Side-chain swaps in an antibody against a DUF2513 protein

The target is a DUF2513 domain-containing protein. The site is a stretch of beta strands with neighbouring loops and helices, offering both aromatic and charged side chains. The binder is an antibody Fv, made of heavy and light variable domains.

Target sequence: MKLNEDCVRAVLLDVENEYQFGSFLHLKDFEESQSSKFSKEEIEYTIIRLEEAGFIIATIDWVNARPFYVSVGSLTWKGHEFLDNVRDSKVWSETKVVASKVGSVSLSMLATIASSVITKSLGLN

Starting design: VH: EVQLVQSGAEVKKPGSSVKVSCKASGGSFSNSIISWVRQAPGQGLEWMGVIKVDQDLTNYAQKFQGRVTITADESTSTAYMELSSLRSEDTAVYYCARIDILTKDRGQPYWGQGTLVTVSS VL: NFMLTQPHSVSESPGKTVTISCTRSSGDIRRNAVQWYQQRPGSAPTTVIYEFKKRPSGVPDRFSGSIDSSSNSASLTISGLKTEDEADYYCQSREHKSPRAVFGGGTKLTVL

The two are predicted to dock like this:
Amino acid sequence: MKLNEDCVRAVLLDVENEYQFGSFLHLKDFEESQSSKFSKEEIEYTIIRLEEAGFIIATIDWVNARPFYVSVGSLTWKGHEFLDNVRDSKVWSETKVVASKVGSVSLSMLATIASSVITKSLGLN
Amino acid sequence: EVQLVQSGAEVKKPGSSVKVSCKASGGSFSNSIISWVRQAPGQGLEWMGVIKVDQDLTNYAQKFQGRVTITADESTSTAYMELSSLRSEDTAVYYCARIDILTKDRGQPYWGQGTLVTVSS
Amino acid sequence: NFMLTQPHSVSESPGKTVTISCTRSSGDIRRNAVQWYQQRPGSAPTTVIYEFKKRPSGVPDRFSGSIDSSSNSASLTISGLKTEDEADYYCQSREHKSPRAVFGGGTKLTVL
């Protein structure tokens, strides 16, 4: 399954907006979010990859190599830093344009593109 | 409202099997995670296993692997736990517990009333 | 793979506050949600706290849950104790990356 960059941003925003210390978000919370326009499979895949990449703290229970139960805690420091770069809709729009030209985009590449877009938008060149 | 109603008490002989039912109402049964937990007289709670209904995925405690089978029937909104090769040590109250993953209280466990299974000669 | 350790018993007078601890022997307690169950004699368990601190509808707000990462523990606090709170209390969590559940040994609360 291909990583959907809009889903990445939407999941991170949902975690930031909805997280409370000592509680969890569930897969359904992301499905019900106003920012969610993605299939259950896309949301689940995105959560798995964001946890693997260290952007969020999540617990994914596995049975027979299938997700059994998914719960999401908080953003990590790395997740906060990334989200701060892509929160602005102009930055995000430009980041998506650059990412779409590659056809396949890692989270580390999205972070690099977003940082570059911010530097340009601030006129620091 | 989520409710779980279990089958009635049973008296069994050693070496036989027992099948306890757990009928769910409220929420969506397909989106349930149902656990089975037992409690021997005067003892604490012991986890036996779990089923995720929509995917028919099960996981069992090692102690019961090979003797326990957990199933679900979506048409009747009923989960089952079958324990075979019964011993006197299996005398306990057997509980089902349900998490509905779609309600506003998702993640909240709800308990059945319990089923006493007595294994005696 | 891990154990949850609770005190065997606690007691306190009506109107006072008790705290029941639940210490996880290995793995970070924050990774897997902790539930608290109340079981009165002869009755099925009922959920009083889930996901560390959430209260089911109908559970009084004098029941609260907390965690302490430095001691790798969760706690159930009951303020304004009533005689009806006399029960066994169990904590429960899961193994990391597995649906396998582990219960604490239980705590008998006596309200004197």
């Amino acid at each position: 399954m291909k990583l959907n960059e809009d889903c990445v941003r939407a999941v991170l925003l949902d975690v930031e907006n909805e997280y409370q210390f000592g509680s969890f978000l569930h897969l359904k919370d992301f499905e019900e979010s106003q920012s969610s326009k993605f299939s259950k499979e896309e949301i689940e895949y995105t959560i798995i990859r964001l946890e693997e990449a260290g952007f969020i703290i999540a617990t994914i229970d596995w049975v027979n190599a299938r997700p059994f139960y998914v719960s999401v805690g908080s953003l990590t420091w790395k997740g906060h830093e990334f989200l701060d770069n892509v929160r602005d809709s102009k930055v995000w729009s430009e980041t998506k344009v650059v990412a779409s030209k590659v056809g396949s985009v890692s989270l580390s590449m999205l972070a690099t593109i977003a940082s570059s877009v911010i530097t340009k938008s601030l006129g620091l060149n | 409202e989520v409710q779980l109603v279990q089958s009635g008490a049973e008296v069994k002989k050693p070496g036989s099997s027992v099948k306890v039912s757990c009928k769910a109402s409220g929420g969506s049964f397909s989106n349930s995670i149902i656990s089975w937990v037992r409690q021997a007289p005067g003892q604490g709670l012991e986890w036996m296993g779990v089923i995720k209904v929509d995917q028919d995925l099960t996981n069992y405690a090692q102690k019961f692997q090979g003797r326990v089978t957990i199933t679900a029937d979506e048409s009747t909104s009923t989960a089952y736990m079958e324990l075979s090769s019964l011993r006197s040590e299996d005398t306990a109250v057997y509980y089902c517990a349900r998490i509905d993953i779609l309600t506003k209280d998702r993640g909240q466990p709800y308990w059945g009333q319990g089923t006493l299974v007595t294994v005696s000669s | 793979n891990f154990m949850l350790t609770q005190p065997h018993s606690v007691s306190e007078s009506p109107g006072k506050t008790v705290t029941i601890s639940c210490t996880r022997s290995s793995g970070d307690i924050r990774r897997n949600a902790v539930q608290w169950y109340q079981q009165r004699p002869g009755s099925a368990p009922t959920t009083v706290i889930y996901e560390f601190k959430k209260r089911p509808s109908g559970v009084p707000d004098r029941f609260s849950g907390s965690i302490d990462s430095s001691s790798n523990s969760a706690s159930l606090t009951i303020s304004g104790l009533k005689t009806e709170d006399e029960a066994d209390y169990y904590c429960q969590s899961r193994e990391h990356k597995s649906p396998r559940a582990v219960f604490g040994g239980g705590t008998k609360l006596t309200v004197l």

Numbering is sequential along each chain. Antibody residues are marked heavy or light, and all others belong to the target. Every structure and outcome here comes from computation, not experiment.

1. The first candidate swaps heavy lysine 52 to isoleucine and light asparagine 32 to tyrosine. The lysine lies against target Phe68 and hydrogen-bonds to its backbone, while the asparagine grazes Phe24 and Thr59. The pair is predicted to be very harmful and is dropped. No reliable pose emerges. Losing the lysine or crowding the interface with a ring could each be responsible.

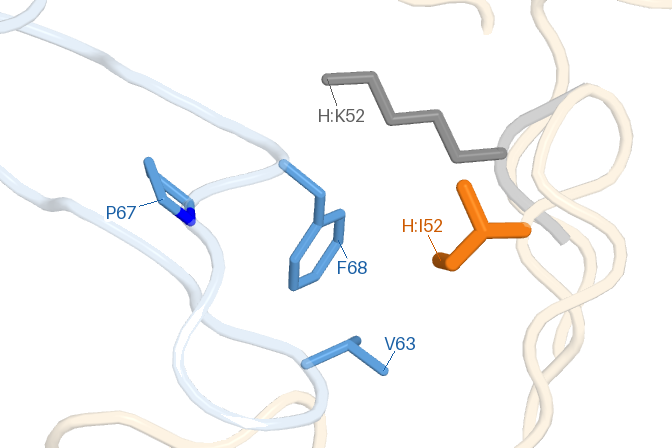
Heavy lysine 52 to isoleucine near Val63, Pro67 and Phe68, with the old side chain gray, the new one orange and target residues blue. The close-ups each come from a single predicted structure, whose polar contacts are dashed; the text goes by what most predictions agree on, which may be fewer bonds.

2. Light arginine 30 goes to glutamine and light arginine 94 to glycine. The first brushes target Phe24, and the second forms a salt bridge with Asp61 and rests on Tyr69. Predicted binding is far weaker, so the starting design stands. The antibody cannot be placed with confidence, plausibly because glycine leaves Asp61 without its charged partner, though neither swap is tested alone.

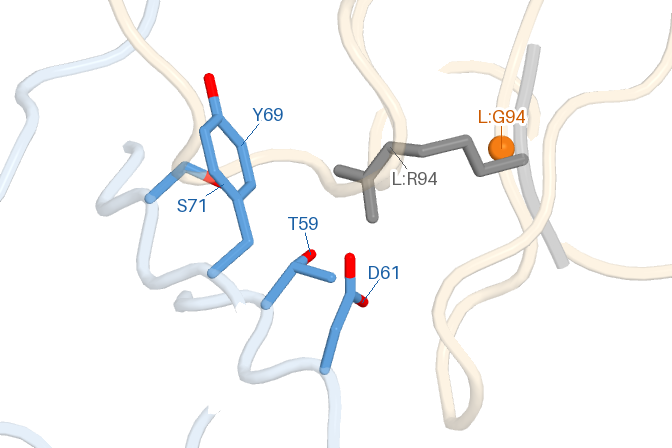
Light arginine 94 to glycine, laid onto the earlier pose, near target Asp61 and Tyr69.

3. This candidate changes light arginine 94 to lysine and light lysine 97 to glycine. The arginine meets target Asp61 and Tyr69, while light Lys97 makes a backbone-to-backbone hydrogen bond with Trp62. The swaps are predicted to strengthen binding, and both carry forward. Light Lys94 keeps the salt bridge and lies against Asp61, and the glycine keeps the Trp62 bond, which needs no side chain. Light His96 gains contact with Thr59, while heavy Arg106 loses its packing against Asp29. Either swap could account for the gain.

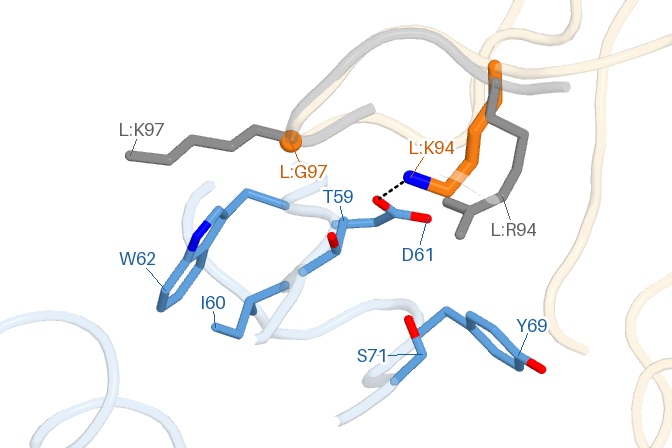
Light arginine 94 to lysine and light lysine 97 to glycine, near target Asp61, Trp62 and Tyr69.

4. Next comes heavy lysine 52 to asparagine, replacing a residue that contacts target Phe68 and bonds to its backbone. The swap is expected to hurt and is set aside. Asparagine retains both interactions, and new ones appear elsewhere with Pro67 and Ser23, so the contacts do not explain the loss. Lysine's charge or length may matter.

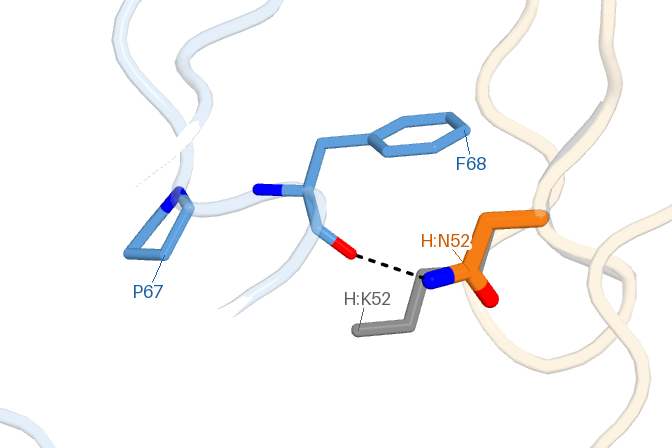
Heavy lysine 52 to asparagine beside target Pro67 and Phe68.

5. Light serine 98, whose backbone hydrogen-bonds to target Asp61, changes to threonine. This is predicted to be harmless, but without a gain the serine stays. Threonine only skims Asp61 and Trp62, which suggests that the lost bond contributes little.

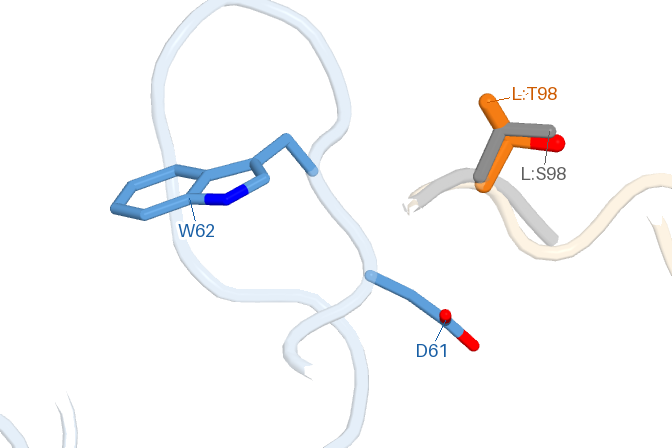
Light serine 98 to threonine beside target Asp61 and Trp62.

6. Heavy arginine 106 goes to glutamine and light glycine 97 to tryptophan. The arginine lies along target His26 and Lys28 and forms salt bridges with Asp29 and Glu32; the glycine bonds to the Trp62 backbone. Predicted binding is about the same, and neither swap is kept. Glutamine retains only the His26 contact. Tryptophan preserves the backbone bond and spreads over target Glu51, Thr59 and Ile60, so added packing may offset the lost salt bridges.

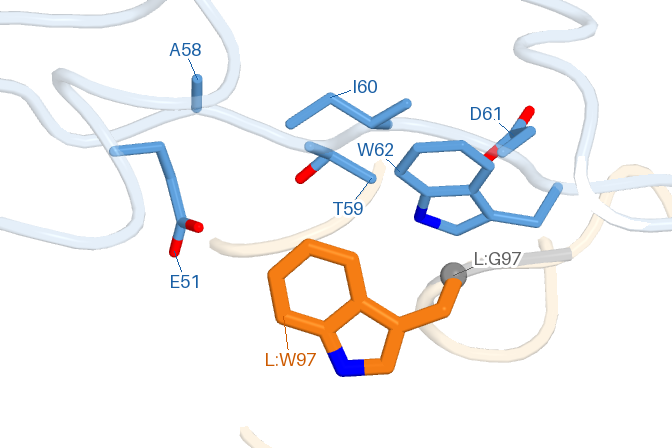
Light glycine 97 to tryptophan near target Glu51, Thr59, Ile60 and Trp62.

7. Light proline 99 to leucine replaces a ring in CDR-L3 that sits against target Val63 and Phe68. The candidate is predicted to bind much more weakly and is discarded. It has no dependable pose. Since leucine is also hydrophobic, proline's compact shape or its restraint on the loop is probably what matters.

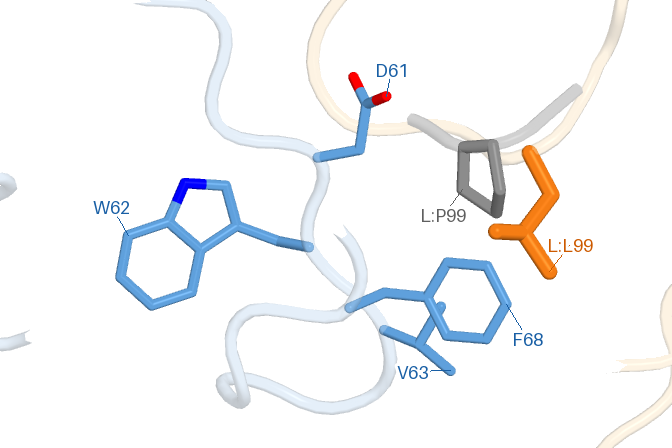
Light proline 99 to leucine near target Val63 and Phe68.

8. The swaps are heavy isoleucine 33 to arginine and light glycine 97 to tyrosine. The isoleucine contacts target Phe68 and Tyr69, and the glycine holds the backbone bond to Trp62. Together they are predicted to weaken binding and are not adopted. Arginine touches Phe68 and bonds to its backbone but leaves Tyr69, while the new tyrosine loses the Trp62 bond and merely grazes Asp61. Several CDR-H3 contacts also rearrange, so the cause cannot be assigned to one swap.

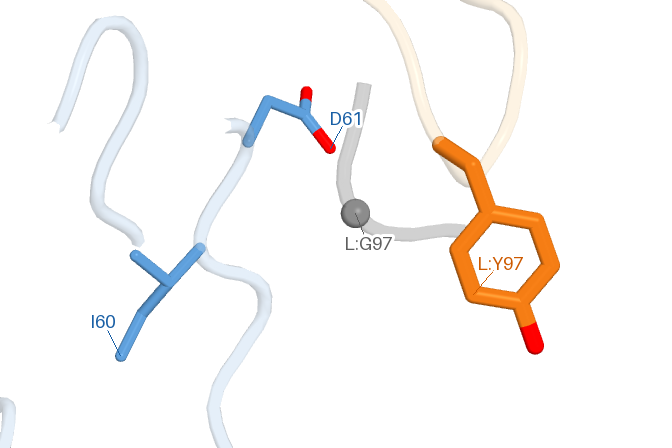
Light glycine 97 to tyrosine near target Ile60 and Asp61.

9. Heavy aspartate 54, in marginal contact with target Lys40, changes to threonine. Predicted binding is essentially unchanged, and the aspartate remains. Threonine finds no lasting partner, suggesting that this position contributes little in the best design so far.

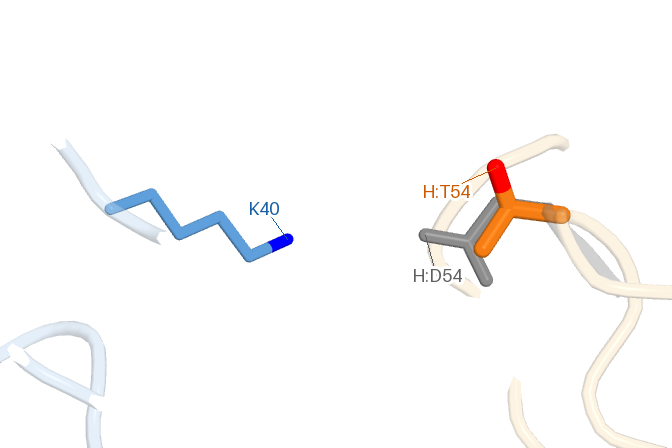
Heavy aspartate 54 to threonine near target Lys40.

10. This candidate takes light arginine 30 to glutamate and light lysine 94 to threonine. The arginine just reaches target Phe24, and the lysine pairs with Asp61. The combination is predicted to be harmful and is left behind. Neither new residue holds a steady contact, the pose shifts, and the heavy chain loses contacts with His26, Lys28 and Tyr69. The missing salt bridge is a likely cause, although the added negative charge may contribute.

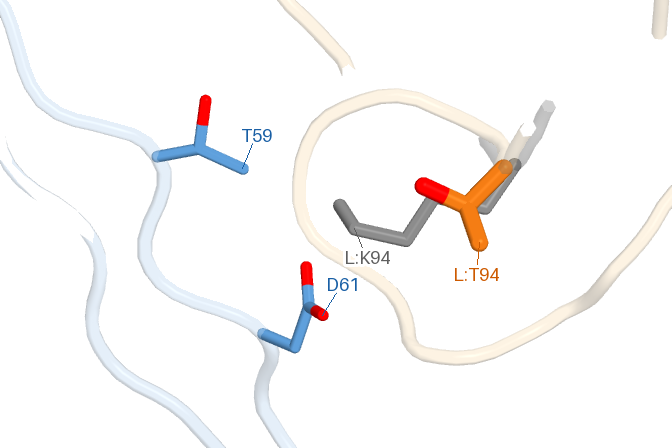
Light lysine 94 to threonine near target Thr59 and Asp61.

11. Light arginine 31 changes to phenylalanine. The arginine leans on target Ile57 and bonds through its own backbone to Thr59. The swap is expected neither to help nor to hurt, and is not retained. Phenylalanine makes both contacts too, so charge seems unnecessary here.

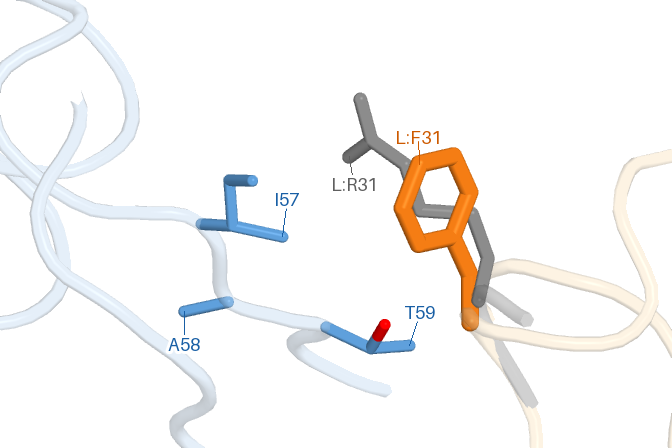
Light arginine 31 to phenylalanine beside target Ile57, Ala58 and Thr59.

12. Light glutamate 51 goes to tyrosine and light lysine 94 to valine. The glutamate hydrogen-bonds to target His26, and the lysine bridges to Asp61. Predicted binding is much weaker, and both swaps are dropped. No trustworthy pose results. The bulky ring may fit poorly, and valine cannot pair with Asp61. As in candidates 2 and 10, losing the positive charge at light 94 accompanies a setback, but alongside another swap.

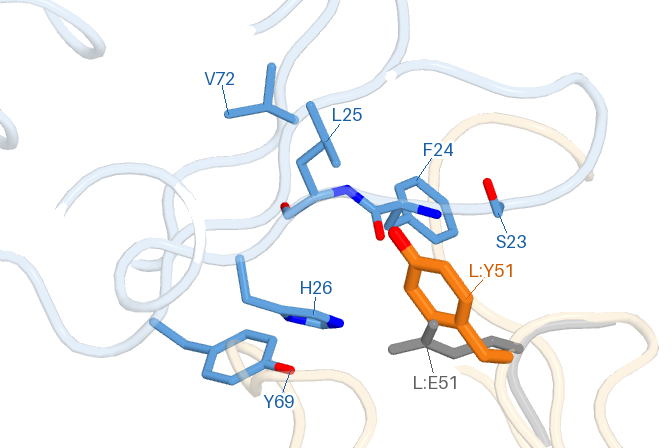
Light glutamate 51 to tyrosine, laid onto the earlier pose, near target Phe24 and His26.

13. Heavy leucine 57, nestled against target Val63, Arg66 and Phe68, changes to tyrosine. This is predicted to weaken binding greatly, so leucine stays. The complex cannot be modelled with confidence, perhaps because a long, rigid ring does not fit the space that leucine fills.

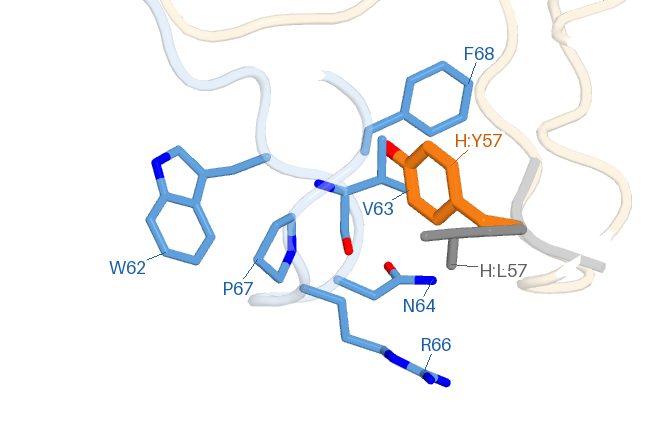
Heavy leucine 57 to tyrosine, laid onto the earlier pose, near target Val63, Arg66 and Phe68.

14. Light arginine 30 to isoleucine alters a residue in faint contact with target Phe24. The swap is predicted to be helpful and joins the best design so far. Isoleucine only brushes Gly22 and Phe24, so the contacts offer no clear explanation.

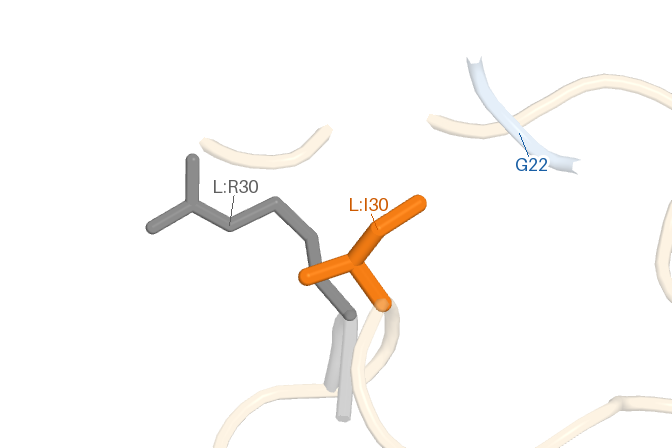
Light arginine 30 to isoleucine near target Gly22.

15. Heavy glutamine 55 goes to lysine and heavy isoleucine 101 to leucine. The glutamine skims target Arg66 and Pro67, and the isoleucine rests on Tyr69. The candidate is predicted to bind more tightly, and both swaps carry forward. Heavy Lys55 forms a salt bridge with Glu44 and bonds to the Pro67 backbone, while leucine stays on Tyr69. Light Glu51 gains contact with Phe24, and heavy Lys52 loses its hydrogen bond to Phe68. The new charge pair is a plausible reason, but its effect is not isolated.

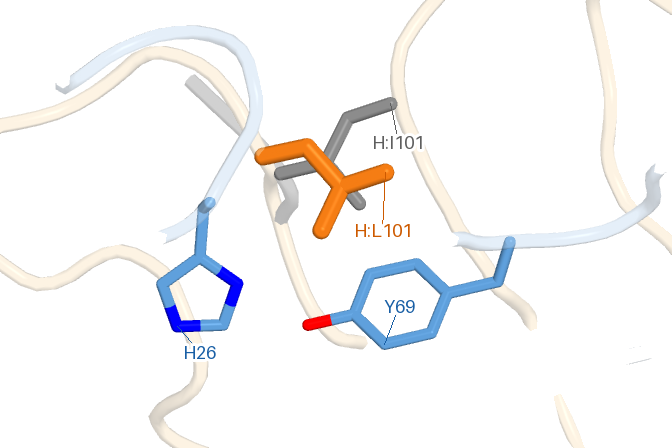
Heavy isoleucine 101 to leucine near target His26 and Tyr69.

16. Heavy leucine 102, which lies against target Lys28, changes to aspartate. The swap is expected to help and is kept. Aspartate forms a salt bridge with Lys28. That attraction apparently outweighs the nearby negative charge of Glu31 and the loss of light-chain contacts with Phe21 and Gly22.

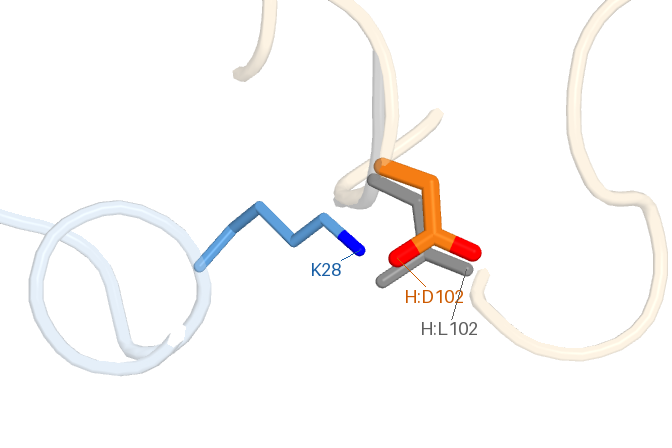
Heavy leucine 102 to aspartate beside target Lys28.

Candidate 16 is the best overall, with a confidently modelled interface and far stronger predicted binding than the start. It carries heavy Lys55, Leu101 and Asp102, and light Ile30, Lys94 and Gly97.

Final design: VH: EVQLVQSGAEVKKPGSSVKVSCKASGGSFSNSIISWVRQAPGQGLEWMGVIKVDKDLTNYAQKFQGRVTITADESTSTAYMELSSLRSEDTAVYYCARIDLDTKDRGQPYWGQGTLVTVSS VL: NFMLTQPHSVSESPGKTVTISCTRSSGDIIRNAVQWYQQRPGSAPTTVIYEFKKRPSGVPDRFSGSIDSSSNSASLTISGLKTEDEADYYCQSKEHGSPRAVFGGGTKLTVL

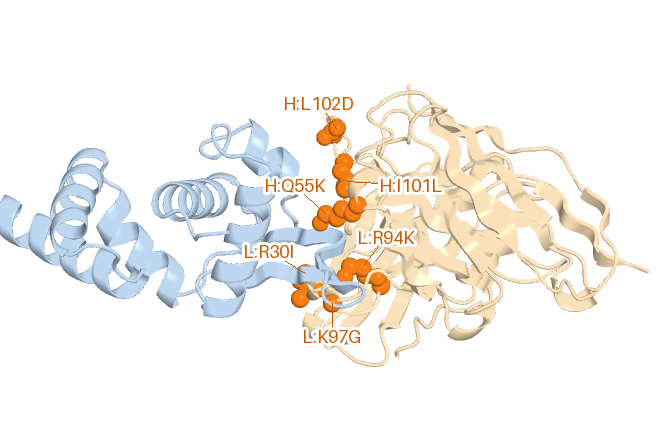
The final complex, with the target pale blue, the antibody pale orange and side chains that differ from the start as orange spheres.

The predictions favor modestly sized hydrophobic side chains over target Val63, Phe68 and Tyr69, supplied by heavy Ile33, Val50, Leu57 and Leu101 and by light Pro99. Nearby, light Ala33 and light Phe52 cover Phe24, and light Glu51 bonds to His26. At light 97, glycine and tryptophan both preserve the backbone bond to Trp62.

Around this core, the predictions favor complementary charges: lysine at light 94 for Asp61, lysine at heavy 55 for Glu44, and aspartate at heavy 102 for Lys28, the last supported by a single swap. They also prefer lysine at heavy 52 and isoleucine at light 30, for reasons the contacts leave open. Heavy 54, light 31 and light 98 tolerate the swaps tried. The changes to avoid are tyrosine at heavy 57, leucine in place of light Pro99 and, on the evidence of paired swaps, an uncharged residue at light 94.